# Designing a nanobody against a Halomicrobium cupin protein

The target was a cupin domain-containing protein from Halomicrobium. Its binding site combined strands and loops, with a patch of glycines and alanines bordered by mostly acidic side chains.

Target sequence: MSEPLVRSASEIEYETVDAAEGLEKGVLLNEDHGAPNVAIRRFTLAAGGEVPRHTNEIEHEQHVLAGEYTVGIEGEEYEVEAGDSIHVPAGATHWYENDGDERAAFLCAVPTGDDSIELVDDE

Starting nanobody (VHH): EVQLVESGGGLVQTGDSLRLSCAASGSISSNSARAWFRQAPGKQRELVARVFSSGKSKYADFAKVRFTISRDTAKQTVYLQMSSLRPEDTAVYYCAVSYGGREYWGQGTQVTVSS

Co-folded model of the target and the binder:
Amino acid sequence: MSEPLVRSASEIEYETVDAAEGLEKGVLLNEDHGAPNVAIRRFTLAAGGEVPRHTNEIEHEQHVLAGEYTVGIEGEEYEVEAGDSIHVPAGATHWYENDGDERAAFLCAVPTGDDSIELVDDE
Amino acid sequence: EVQLVESGGGLVQTGDSLRLSCAASGSISSNSARAWFRQAPGKQRELVARVFSSGKSKYADFAKVRFTISRDTAKQTVYLQMSSLRPEDTAVYYCAVSYGGREYWGQGTQVTVSS
């Protein structure tokens, strides 16, 4: 069993997600921190930012921390705001768009392991 | 640690052009997304334009035709070229940088457009 761990907000390193515009990813906890089954990430999506249509092999469970934005999942669109929760099924095509004036942020919990992004043509 | 300094504001006439500059200092990624916002008296701050790390730009509807955002990555400076200025463009203009999971703001530069 892994040891208990608390990470401060200042320890989190954020990186730009190259496949997206205005999206940064901070890994809060994953296998590298001793979490064997679940990884938690925090994303920020800048005002005017977007994430193109893509799929992941694993499901994503998300909770909106701040702001509001649009999420598309398998052809349906949802307007989400702070406090909302989102289930993105494994393999589902999804995208995000922040057309507002405020930065958005959300938590994303996933099973540990490889979380590849596969882009999907828009047609 | 990251500081943003806007310049280029001032008092101009309707129809004039202005170029705003925002220099960043401190340790940030050279391709960090940069943005301009504005806040008119009594109004909420609103996005004017953003240039993303990819080089793509996004503009508010009021800015699409008349304003152009650009940057000089080597100088860590973002610009806002404003043309055909109108009295409703009167506002304090702020630049912003998204970096390290945070957003950094300048002190703002005043633009006043007289009729």

Numbering runs sequentially along each chain, without an antibody scheme. All structures and effects on binding were computed, and none was tested experimentally. Each variant was built on the best design so far, called the template, and all mutations were in the nanobody.

At the start, CDR2 covered the target's small residues and formed salt bridges with its Glu21 and Asp99. The CDR3 backbone hydrogen-bonded to target Glu24 and Arg103. Framework Leu47 rested against target Ala47 and made a backbone hydrogen bond to target Asp101.

## The CDR3 loop

Arg102→Tyr replaced a CDR3 residue that only grazed target Glu24 and Arg103. Set against the template, the variant's predicted affinity came out far behind. No reliable binding pose emerged, which the loss of such light contacts did not explain.

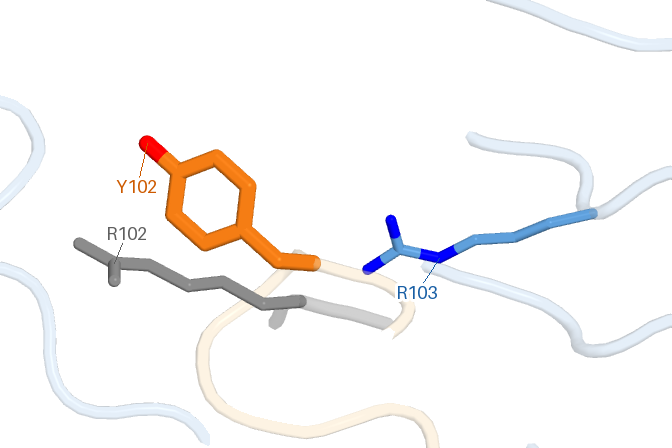
Arg102→Tyr laid onto the earlier pose near target Arg103, with the old side chain gray, the new one orange and target residues blue. Only one of the repeated predictions is pictured each time, with dashes for its possible hydrogen bonds; some don't hold up in repeat predictions, and the text doesn't count them.

Gly100→Arg added a long side chain where the backbone had hydrogen-bonded to target Glu24. For this variant, computed affinity declined sharply. Its placement became uncertain. Arginine beside glutamate sounds attractive, but this version of the loop, which already carried Arg102, may have accommodated it poorly.

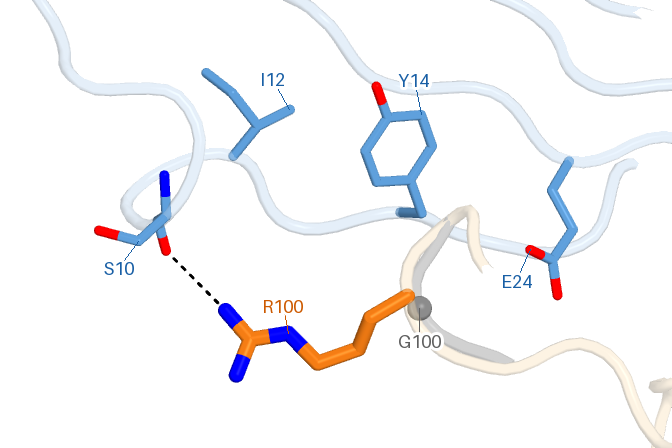
Gly100→Arg with target Ser10, Ile12, Tyr14 and Glu24.

## CDR2 and CDR3 around target Glu21 and Glu24

Ser54→Arg/Gly101→Ile changed a CDR2 serine that hydrogen-bonded to target Glu21 and a CDR3 glycine whose backbone bonded to target Glu24 and Arg103. Honestly, the mutant looked like a big step backward in predicted binding. It found no convincing pose. Branched isoleucine could have distorted the loop, though the serine mutation might equally have been responsible.

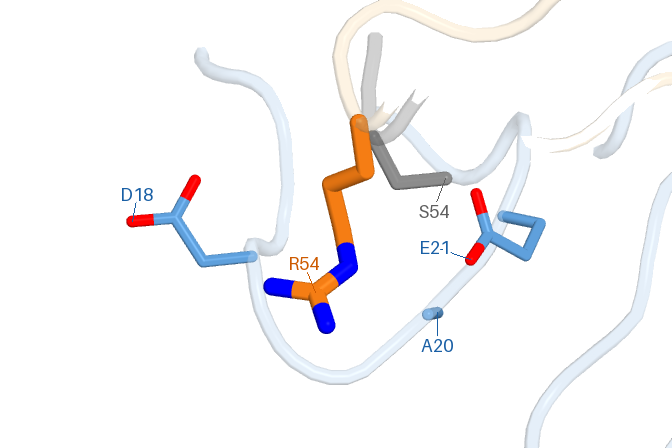
Ser54→Arg laid onto the earlier pose, with target Asp18, Ala20 and Glu21.

Phe52→His/Lys56→Tyr altered two CDR2 contacts. The phenyl ring had lain across target Glu21, Gly22, Gly48 and Gly49, while the lysine had formed a salt bridge with that same Glu21. A note on this pair: modelled binding went down steeply. The complex was poorly defined, plausibly because histidine is smaller and more polar than phenylalanine and tyrosine cannot supply lysine's charge.

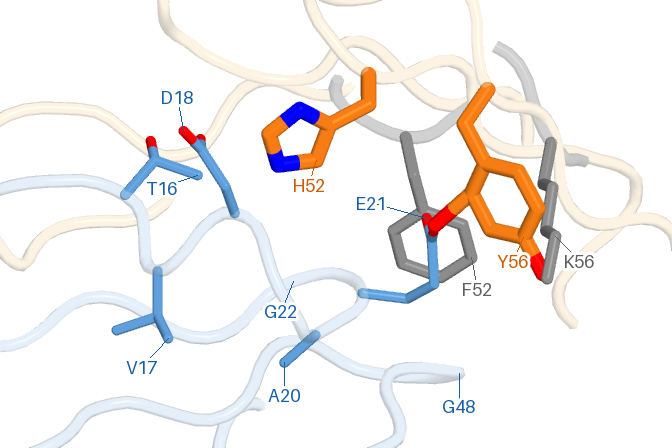
Phe52→His/Lys56→Tyr with target residues including Glu21, Gly22 and Gly48.

Phe52→Asn/Ser53→Leu/Ser54→Tyr replaced the same ring, a serine that brushed target Thr16, and the serine bonded to target Glu21. Going by the prediction, binding probably deteriorated a great deal. No new contacts could be trusted. Glycines leave the backbone exposed for a flat ring to cover, a job asparagine would likely do badly, but the three mutations were not separated.

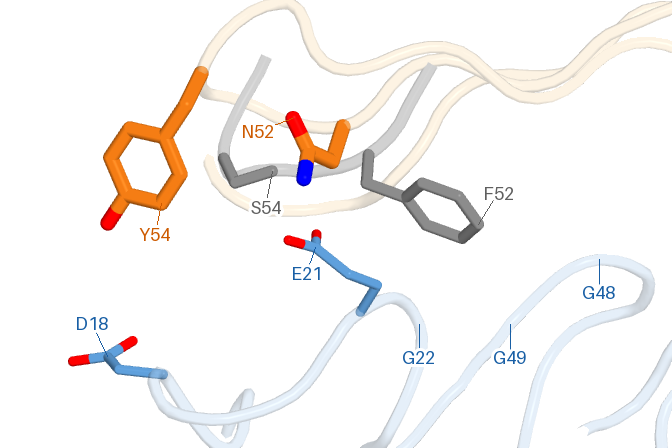
Phe52→Asn/Ser54→Tyr laid onto the earlier pose, with target Asp18, Glu21, Gly22, Gly48 and Gly49.

Arg102→Gly removed the CDR3 side chain that skimmed target Glu24 and Arg103. Grafting it onto the template improved the predicted grip on the target. Gly102 kept those faint contacts, and neighbouring Gly101 gained a backbone hydrogen bond to target Arg42. Extra flexibility, or less positive charge near the target's arginines, may have let the loop settle. This variant became the template.

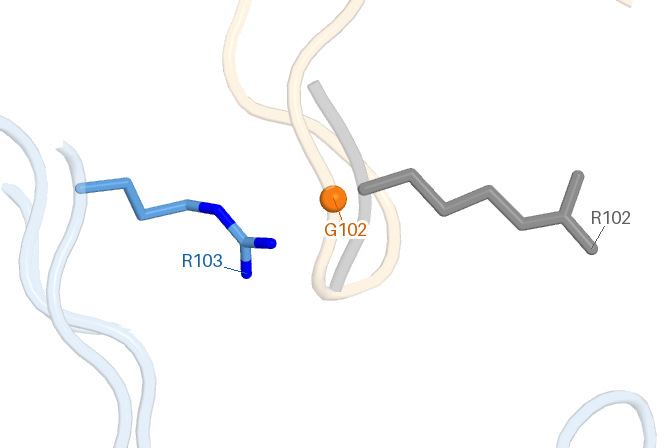
Arg102→Gly beside target Arg103.

## The glycine and alanine patch and its rim

Arg50→Tyr/Phe52→Asn changed the ring over the target's glycines, along with a CDR2 arginine that leaned on target Ala46 and hydrogen-bonded to the backbone of target Ala47. Its computed affinity came out far behind the template's. With no dependable pose to inspect, the likely explanation was that two neighbouring supports had gone at once.

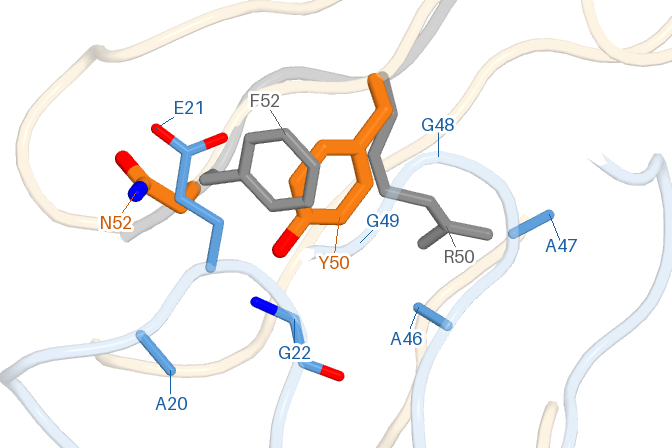
Arg50→Tyr/Phe52→Asn with target residues including Gly22, Ala46, Ala47, Gly48 and Gly49.

Arg50→Gly/Lys58→Tyr/Gly102→Thr replaced that arginine, the lightly contacting CDR3 glycine, and a CDR2 lysine that lay against target Gly48 and, in this template, paired with target Glu97 and Asp99. For this variant, predicted affinity declined heavily. The nanobody could not be placed with confidence. Removing two positive side chains from a face meeting an acidic target was a plausible cause.

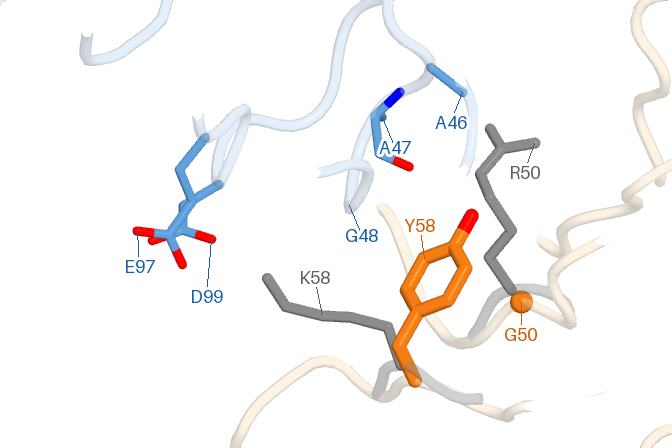
Arg50→Gly/Lys58→Tyr laid onto the earlier pose, with target Ala46, Ala47, Gly48, Glu97 and Asp99.

Phe52→Ile/Gly100→Tyr swapped the ring covering the patch and the glycine bonded to target Glu24. Frankly, in the model this mutant looked like a long step backward. Its binding mode was unresolved. Isoleucine is hydrophobic but lacks a flat face, and tyrosine may have crowded CDR3, so either could have contributed.

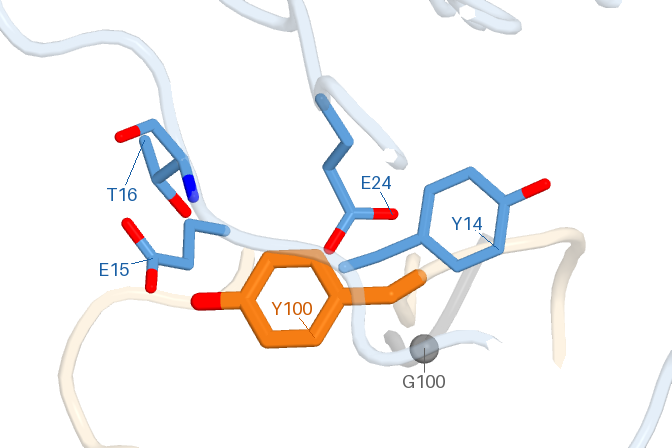
Gly100→Tyr laid onto the earlier pose, with target Tyr14, Glu15, Thr16 and Glu24.

Phe52→Met/Tyr99→Glu/Gly102→Glu exchanged the ring for a flexible chain and put acids at two CDR3 positions that had lightly touched target Glu24. A note on this trio: expected binding went far down. No clear pose remained. The new glutamates may have been repelled by the target's, on top of any packing lost with the ring.

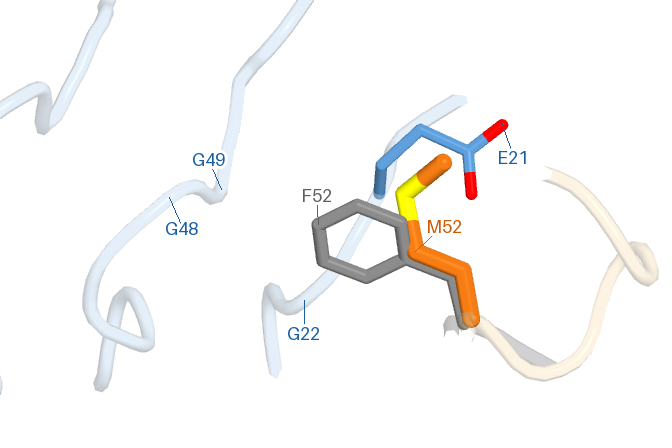
Phe52→Met laid onto the earlier pose, with target Glu21, Gly22, Gly48 and Gly49.

## Edges and centre of the binding face

Ala33→Asp/Ser57→Thr/Tyr99→Trp involved a CDR1 alanine and a CDR2 serine with no lasting target contact, plus the CDR3 tyrosine that grazed target Glu24. For this variant, binding probably improved greatly, according to the prediction. Asp33 now brushed target Gly22 and Ala46, Thr57 still made no consistent contact, and Trp99 only grazed target Glu24.

These contacts did not explain so large a gain. The mutations may have steadied the loops, but none could be credited individually. All three were carried into the new template.

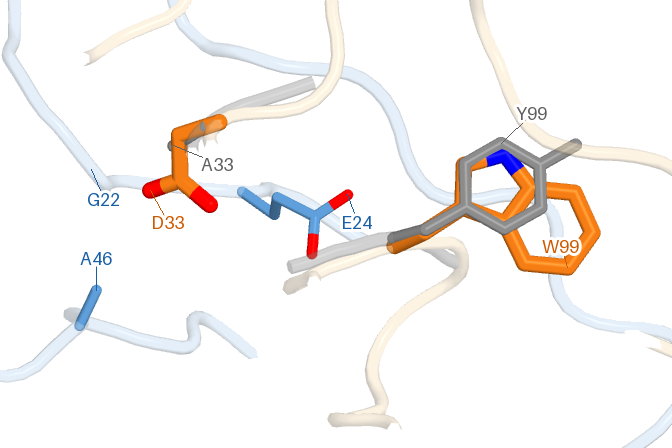
Ala33→Asp/Tyr99→Trp with target Gly22, Glu24 and Ala46.

Ser53→Val/Ser54→Met/Gly100→Tyr enlarged three small residues, which had respectively brushed target Thr16, hydrogen-bonded to target Glu21 and bonded through the backbone to target Glu24. Grafting them onto the template greatly loosened its predicted grip. The pose was no longer reliable. Methionine lacks serine's hydroxyl, and tyrosine at 100 had now appeared in two losing combinations, making both reasonable suspects.

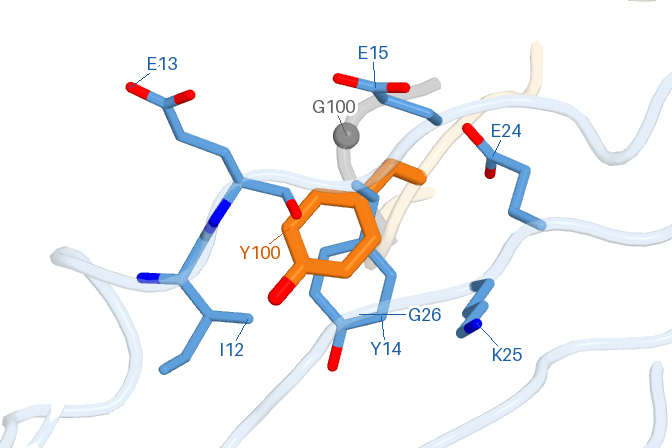
Gly100→Tyr laid onto the earlier pose, with target residues including Tyr14, Glu24, Lys25 and Gly26.

Ser98→Asp put a charge on a CDR3 residue in slight contact with target Glu24 and Ala46. Its modelled affinity came out far behind the template's. No well-defined complex resulted. One reading was that an acid with no compensating charge sat too close to target Glu24.

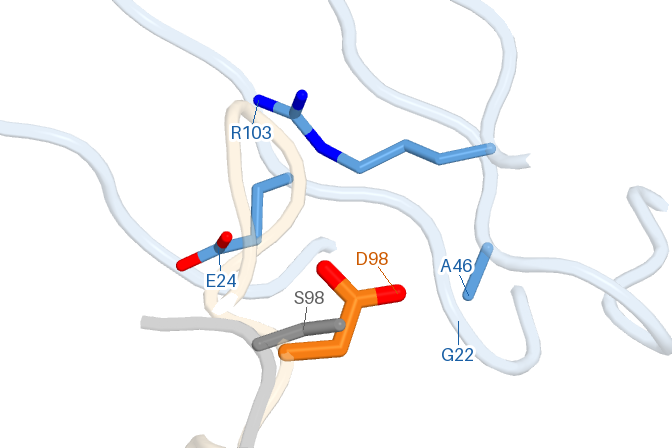
Ser98→Asp laid onto the earlier pose, with target Gly22, Glu24, Ala46 and Arg103.

Asn31→Asp/Arg50→Lys/Gly102→Asn changed a CDR1 residue that skimmed target Thr16, the arginine on target Ala46 and Ala47, and the glycine near target Glu24 and Arg103. Here, computed affinity declined steeply. The binding geometry was uncertain. Lysine keeps arginine's charge but lacks its flat, hydrogen-bonding guanidinium group, which may have mattered, although the other mutations could not be ruled out.

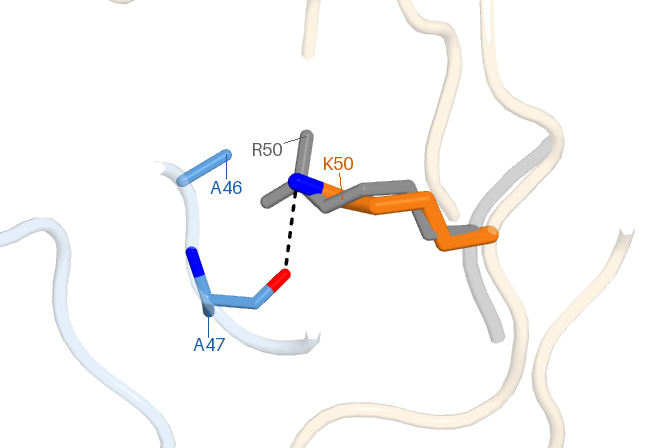
Arg50→Lys with target Ala46 and Ala47.

Phe52→Val changed only the ring lying over target Glu21, Gly22, Gly48 and Gly49. Honestly, the mutant looked like a major step backward in predicted affinity. It had no trustworthy pose. As a single mutation, it gave the clearest evidence about this position: a short, branched side chain apparently could not cover the patch.

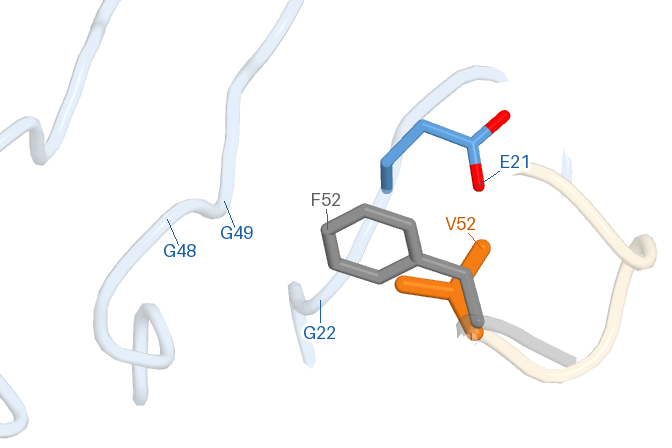
Phe52→Val laid onto the earlier pose, with target Glu21, Gly22, Gly48 and Gly49.

## CDR3 beside target Glu24 and Arg103

Ser98→Asp/Gly100→Arg replaced the serine that brushed target Glu24 and Ala46 and the glycine whose backbone bonded to target Glu24. A note on this combination: predicted binding went up. Asp98 kept the serine's light contacts and added one with target Arg103. Arg100 lost the backbone bond and only grazed target Tyr14 and Glu24.

Each mutation had fared very badly alone, Asp98 on this same template and Arg100 on the starting design. Their opposite charges may have balanced within the loop, and the earlier removal of Arg102 may also have helped, but the target contacts did not establish a mechanism. Both mutations were kept.

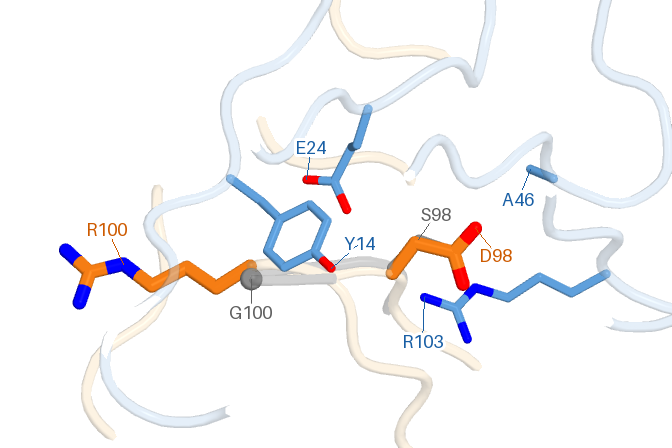
Ser98→Asp/Gly100→Arg with target Tyr14, Glu24, Ala46 and Arg103.

## The whole interface

That variant was the best overall, carrying Ala33→Asp/Ser57→Thr/Ser98→Asp/Tyr99→Trp/Gly100→Arg/Arg102→Gly. Its predicted binding was far better than the starting design's, and its interface was modelled with confidence.

Final nanobody: EVQLVESGGGLVQTGDSLRLSCAASGSISSNSDRAWFRQAPGKQRELVARVFSSGKTKYADFAKVRFTISRDTAKQTVYLQMSSLRPEDTAVYYCAVDWRGGEYWGQGTQVTVSS

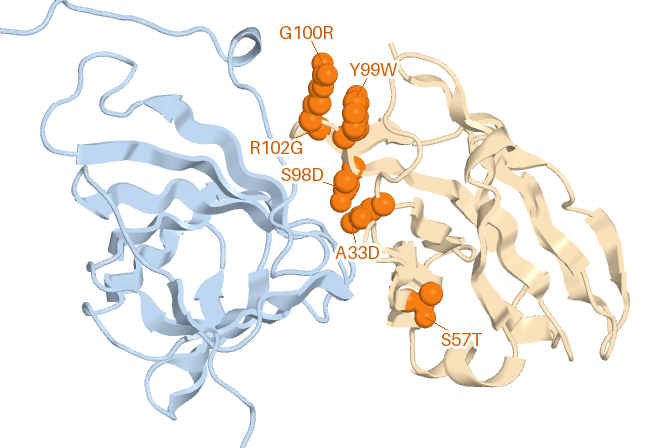
The final complex, with the target pale blue, the nanobody pale orange and the side chains that differ from the start as orange spheres.

The predictions favored keeping the original CDR2 contacts: a flat, hydrophobic Phe52 over the target's glycines, Arg50 against target Ala46 and Ala47, the Ser54 hydroxyl and positive Lys56 at target Glu21, and positive Lys58 at target Asp99. Of these, only Phe52 was tested alone. Hydrophobic framework residues Phe37 and Leu47 completed the packing around target Ala47.

In CDR3, they favored Gly101 offering its backbone to target Glu24 and Arg103, followed by a glycine at 102, with the nanobody's Glu103 lying against target Arg103. The gains came from around the main contacts, with Asp33, Thr57 and Trp99 supported as a set, and Asp98 and Arg100 as a pair. The predictions argued against replacing Phe52, stripping CDR2 of its positive or hydrogen-bonding groups, putting a bulky ring at 102, or adding an unbalanced acid near target Glu24.